Nanobody design against a lipoyl-binding domain-containing protein

The target was a lipoyl-binding domain-containing protein from Actinomycetota: MAEAIIMPELGQTVSGGTITTWLVPVGGTIELGDPLLVVETDKTELEVESVAEGTVLRHCFPEGTEVESGTVIAYIGEDGEEVPTS

The starting nanobody, numbered sequentially along its chain: EVQLLESGGGLVQPGGSLRLSCAASGFTVEDYYMSWVRQAPGKGPEWVSGIYDRRGRRYYAASVKGRFTISRDNSKNTLYLQMNSLRAEDTAVYYCARSLKGTYWWNFDPRGQGTLVTVSS

All structures and binding effects here came from computation, not measurement.

1. The first round made the binder replacements R55->K/Y104->I. R55 in CDR2 had formed a salt bridge with target E47, and Y104 in CDR3 had rested against target W22, P62 and E63. The predicted interaction was essentially undisturbed, and the starting design remained the current lead. K55 had no stable partner, while the I104 backbone hydrogen-bonded to target E63, so both original side chains appeared dispensable.

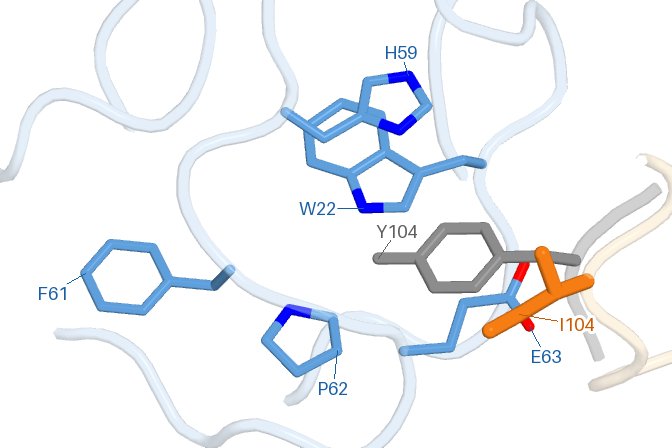
Y104->I near target W22, P62 and E63, with the old side chain gray, the new one orange and target residues blue. Throughout, dashed lines are the polar contacts of just the one model drawn; a bond that most other predictions lack is treated as absent in the text.

2. Y59->M/K101->M altered CDR2 and CDR3. Y59 had packed against target V24 and I30 and hydrogen-bonded to the P35 backbone; K101 had formed a salt bridge with target E45. Against this target, the pair was predicted to be strongly unfavorable. No reliable binding geometry emerged, and the two effects could not be separated.

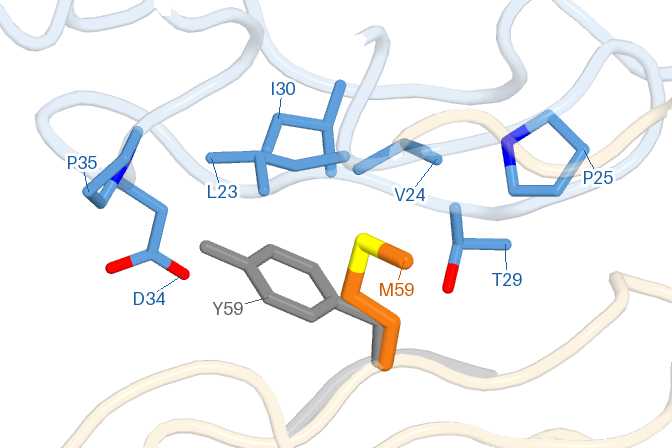
Y59->M, overlaid on the earlier pose, near target V24, I30 and P35.

3. R57->N/W105->T replaced a CDR2 arginine lying against target P35 and a CDR3 tryptophan without lasting contact. The computed effect on binding was unfavorable. The binder's placement became uncertain, possibly because the shorter asparagine covered the proline poorly, although T105 may have contributed.

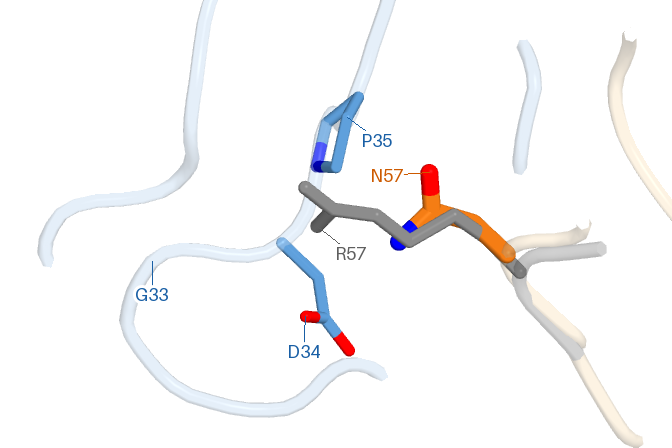
R57->N beside target G33, D34 and P35.

4. Y59->L/Y104->A removed two aromatic rings, one from target V24 and I30, the other from target W22, P62 and E63. Due to these replacements, the predicted interaction was severely undermined. The complex could not be modelled with confidence. Since position 104 had tolerated isoleucine, suspicion fell mainly on L59.

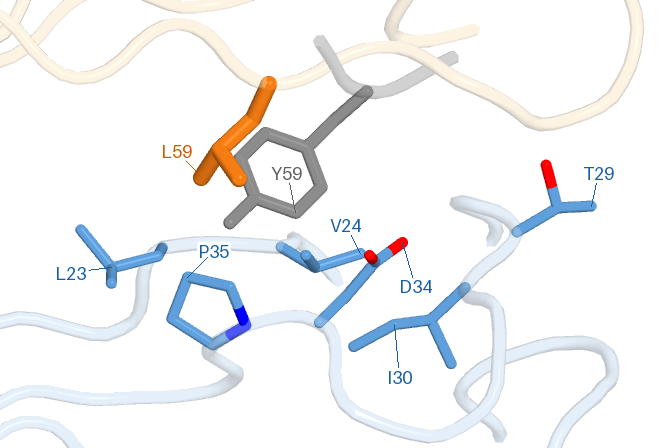
Y59->L beside target V24, I30 and P35.

5. R57->E reversed the charge of the residue resting on target P35. This was predicted to be strongly unfavorable. There was no dependable pose to inspect, but repulsion from nearby target D34 was a plausible cause.

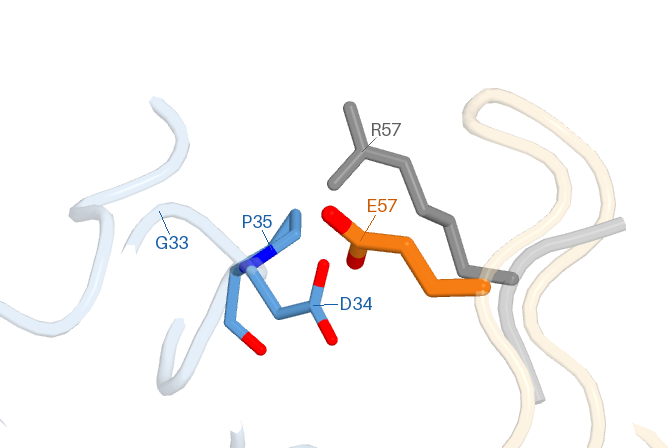
R57->E, overlaid on the earlier pose, near target D34 and P35.

6. Y59->R changed only the tyrosine contacting target V24, I30 and P35. Its expected effect on binding was highly unfavorable. The binder found no clear placement; a flexible, charged side chain probably suited this hydrophobic patch poorly.

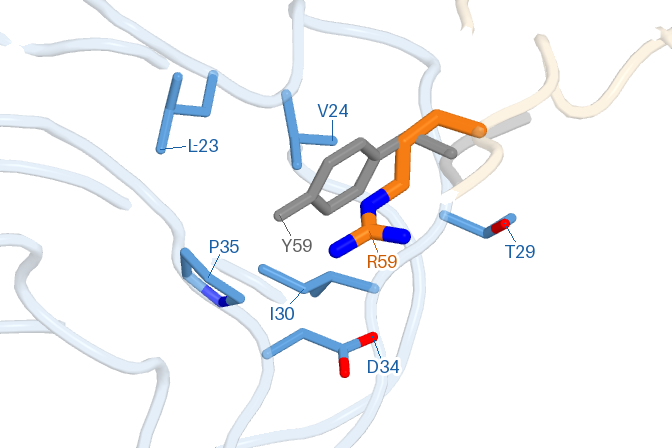
Y59->R near target V24, I30 and P35.

7. T103->K/Y104->F changed CDR3 neighbors. The T103 backbone had hydrogen-bonded to target E63, and Y104 had touched target W22, P62 and E63. The modelled interaction was left about the same, and the current lead stayed. K103 only grazed target E63 and F104 held no stable contact, suggesting that this part of the loop contributed little.

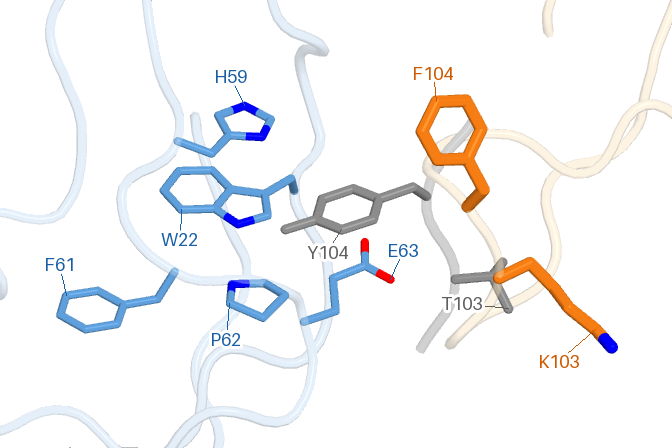
T103->K/Y104->F near target W22, P62 and E63.

8. Y33->W/Y104->N paired another replacement at position 104 with one in CDR1, where Y33 had packed against target L23 and hydrogen-bonded to its backbone. For this target, the prediction was strongly unfavorable. The pose was unresolved. Tryptophan, bulkier and lacking the hydroxyl, may have fitted poorly, but it was not tested alone.

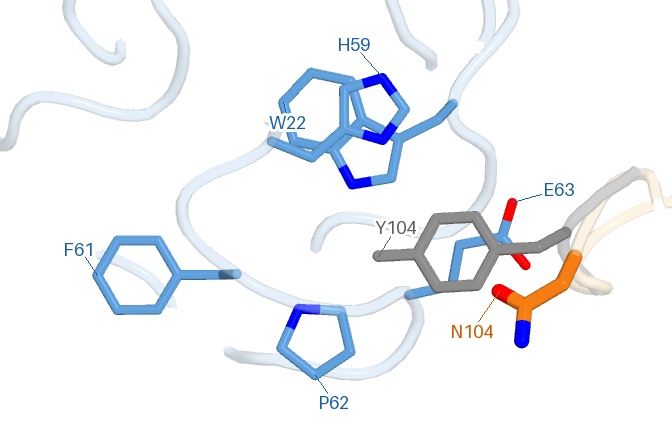
Y104->N near target W22, P62 and E63.

9. Y59->F kept the ring that had met target V24 and I30 but removed its hydroxyl. The computed effect on binding was unfavorable, though less so than with arginine. The geometry again became uncertain, suggesting that the hydrogen bond to the target's P35 backbone mattered in addition to ring packing.

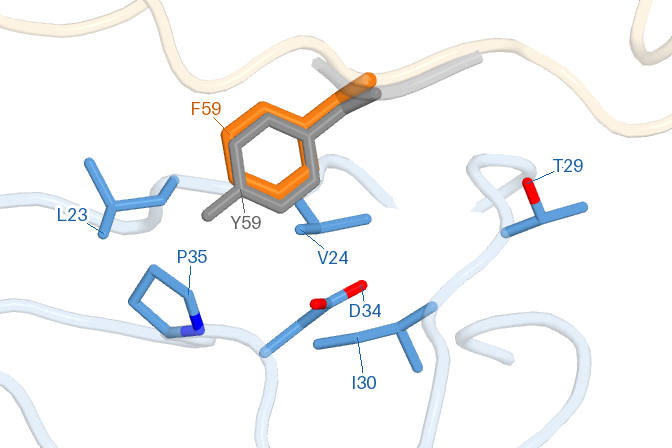
Y59->F beside target V24, I30 and P35.

10. Y52->L/Y104->N revisited position 104 and replaced a CDR2 tyrosine that had touched target L23 and E47, hydrogen-bonding to the latter. Due to this pair, the predicted interaction was undermined. L52 retained only target L23, the N104 backbone bonded to target E63, and binder W105 gained packing and a hydrogen bond with L23. Binder Y33 lost its hydrogen bond, and Y59 its contact with target I30. Together, the losses apparently outweighed the gains.

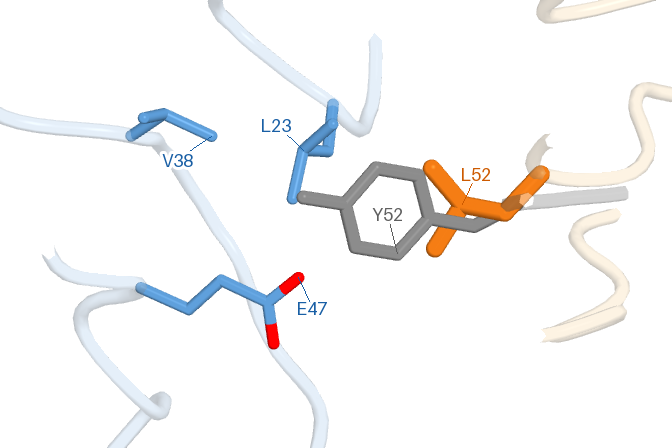
Y52->L among target L23, V38 and E47.

11. D53->N/L100->V replaced a CDR2 aspartate close to the likewise negative target E47, and a CDR3 leucine with no persistent contact. Against the target, the pair was predicted to be favorable, and this design became the current lead. N53 hydrogen-bonded to E47, while V100 remained unengaged. Exchanging repulsion for a hydrogen bond was the likely explanation, though neither replacement was tested alone.

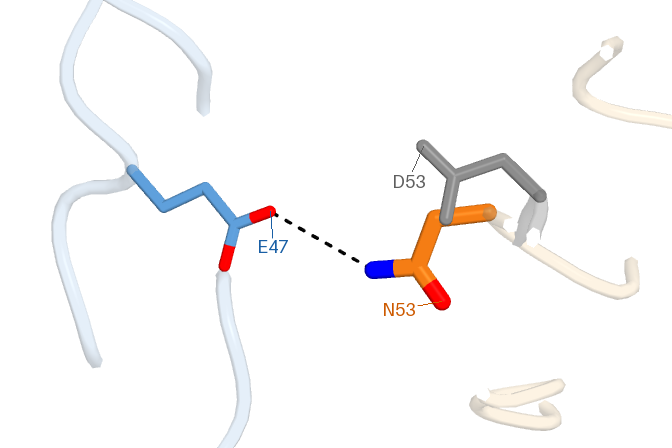
D53->N beside target E47.

12. Y52->V/Y59->H was made on the new lead, where Y52 contacted target L23, P35 and E47, and Y59 contacted target V24, I30 and P35. The expected effect on binding was highly unfavorable. No trustworthy pose remained, perhaps because two smaller side chains could not reproduce the tyrosines' packing and hydrogen bonds.

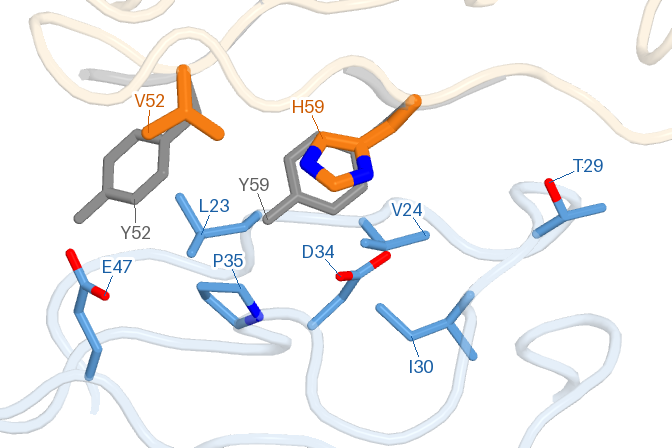
Y52->V/Y59->H, overlaid on the earlier pose, near target L23, V24, I30, P35 and E47.

13. Y33->F/Y104->I changed the tyrosine bonded to the target's L23 backbone and the one now touching only target P62. With these replacements, the modelled interaction was severely undermined. The binding mode was unclear. Because I104 had been tolerated in round 1, loss of the Y33 hydroxyl was the likelier cause.

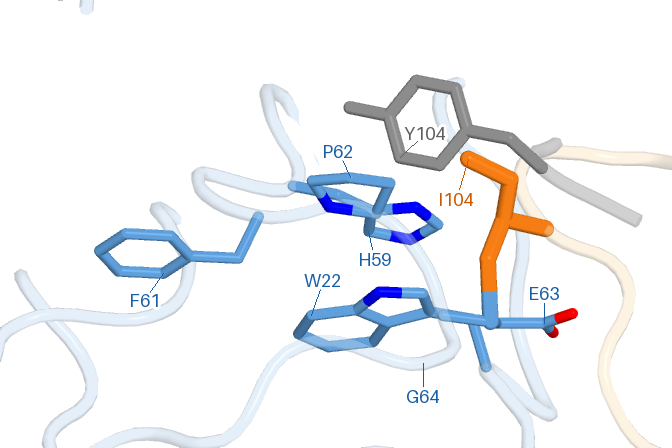
Y104->I near target W22, P62 and E63.

14. N53->K put a positive charge in place of the amide hydrogen-bonded to target E47. The prediction for this target was unfavorable. K53 formed no lasting contact despite its complementary charge, so length and geometry seemed to matter more than attraction here.

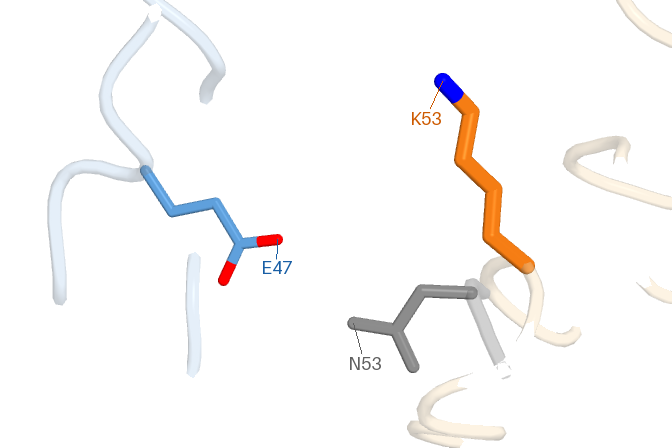
N53->K beside target E47.

15. N53->R/Y59->L replaced the same partner of target E47, along with the tyrosine on target V24, I30 and P35. The computed effect on binding was strongly unfavorable. The binder could not be placed reliably; earlier rounds suggested that either replacement could have contributed.

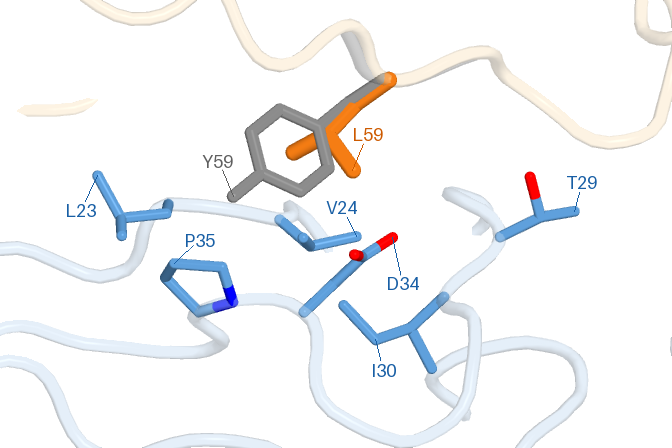
Y59->L, overlaid on the earlier pose, near target V24, I30 and P35.

16. R57->Y replaced an arginine that, in the current lead, lay against target P35 and formed a salt bridge with target D34. Due to this replacement, the predicted interaction was reinforced, and Y57 was carried forward. It kept the proline contact without the salt bridge. Aromatic rings often stack well on proline, which may have more than repaid the lost charge pair.

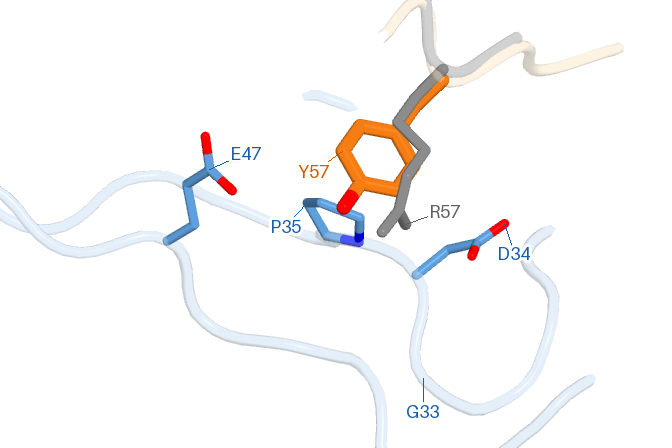
R57->Y near target D34, P35 and E47.

17. Y52->K replaced the ring that had packed against target L23, P35 and E47 and hydrogen-bonded to E47. Against the target, lysine was predicted to be strongly unfavorable. K52 still touched L23 and E47 and gained a salt bridge with E47, but it lost P35, and binder N53 lost its hydrogen bond. One charge pair apparently could not replace that network.

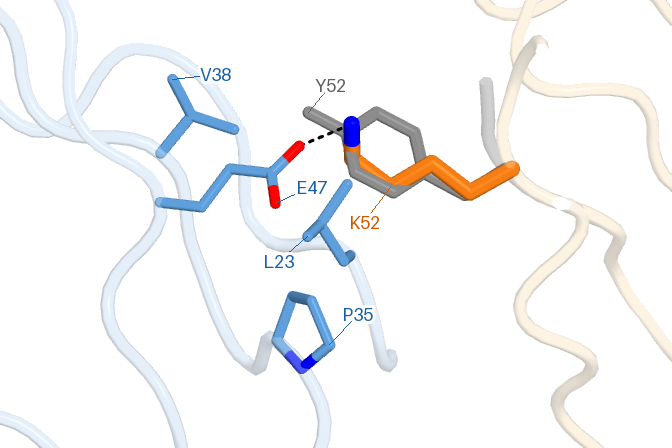
Y52->K among target L23, P35, V38 and E47.

18. W106->Y reduced the size of a CDR3 aromatic residue resting on target P25. Its expected effect on binding was about null, and the current lead was kept. Y106 had no stable contact, while binder Y104 gained packing against target E63. The proline contact seemed either minor or compensated.

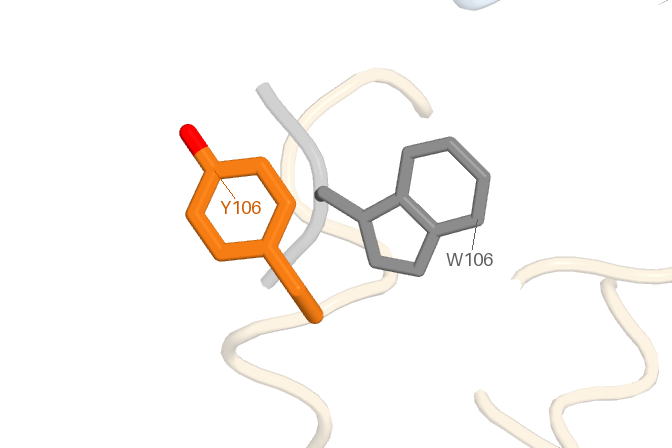
W106->Y, with the old binder overlaid on the new pose and no target residue close enough to draw.

19. E30->I/S99->G changed a CDR1 and a CDR3 residue, neither in regular contact with the target. The predicted interaction was essentially undisturbed, so the pair was not retained. Both positions stayed unengaged. Binder Y104 and W105 gained packing against target E63 and T21, respectively, apparently to little effect.

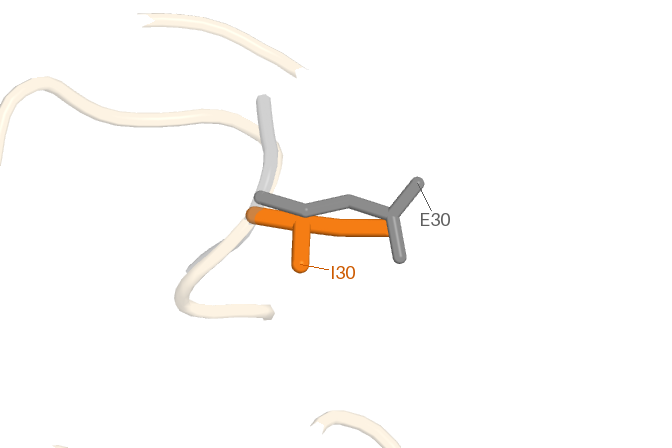
E30->I, with no target residue close enough to draw.

The best design overall carried D53->N/R57->Y/L100->V, had a confidently modelled interface, and was predicted to bind far better than the start: EVQLLESGGGLVQPGGSLRLSCAASGFTVEDYYMSWVRQAPGKGPEWVSGIYNRRGYRYYAASVKGRFTISRDNSKNTLYLQMNSLRAEDTAVYYCARSVKGTYWWNFDPRGQGTLVTVSS

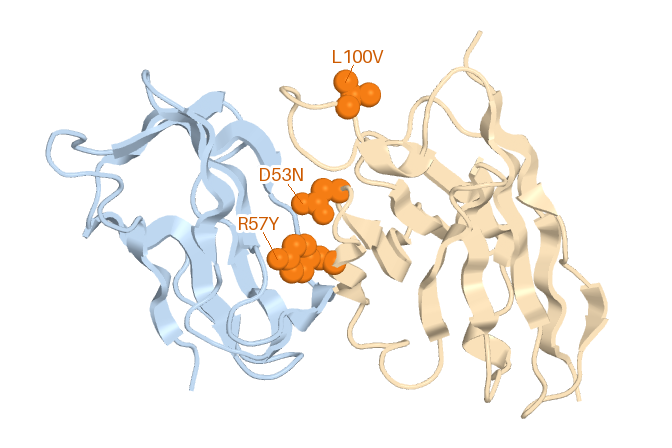
The final complex, with the target pale blue, the binder pale orange and side chains that differ from the start as orange spheres.

For this target, the predictions favored three binder tyrosines that combined packing with a hydrogen bond: Y59 on target V24, I30 and the P35 backbone; Y52 on target L23, P35 and E47; and, on the evidence of paired replacements only, Y33 on target L23. They also favored an aromatic ring at binder position 57 against target P35, and a short neutral amide at 53 beside target E47. Binder framework residues W47, Y60, A62 and K65 extended the interface along the target's P25 to E31 stretch, but were never varied. Binder positions 30, 55, 99, 103, 104 and 106 tolerated at least one replacement.

The predictions argued against losing the three tyrosines or their hydroxyls, and against placing acids near target D34 or E47. Positive charge was no general remedy for this acidic surface: lysine at binder position 52 or 53 was expected to bind less well than the neutral residue it replaced.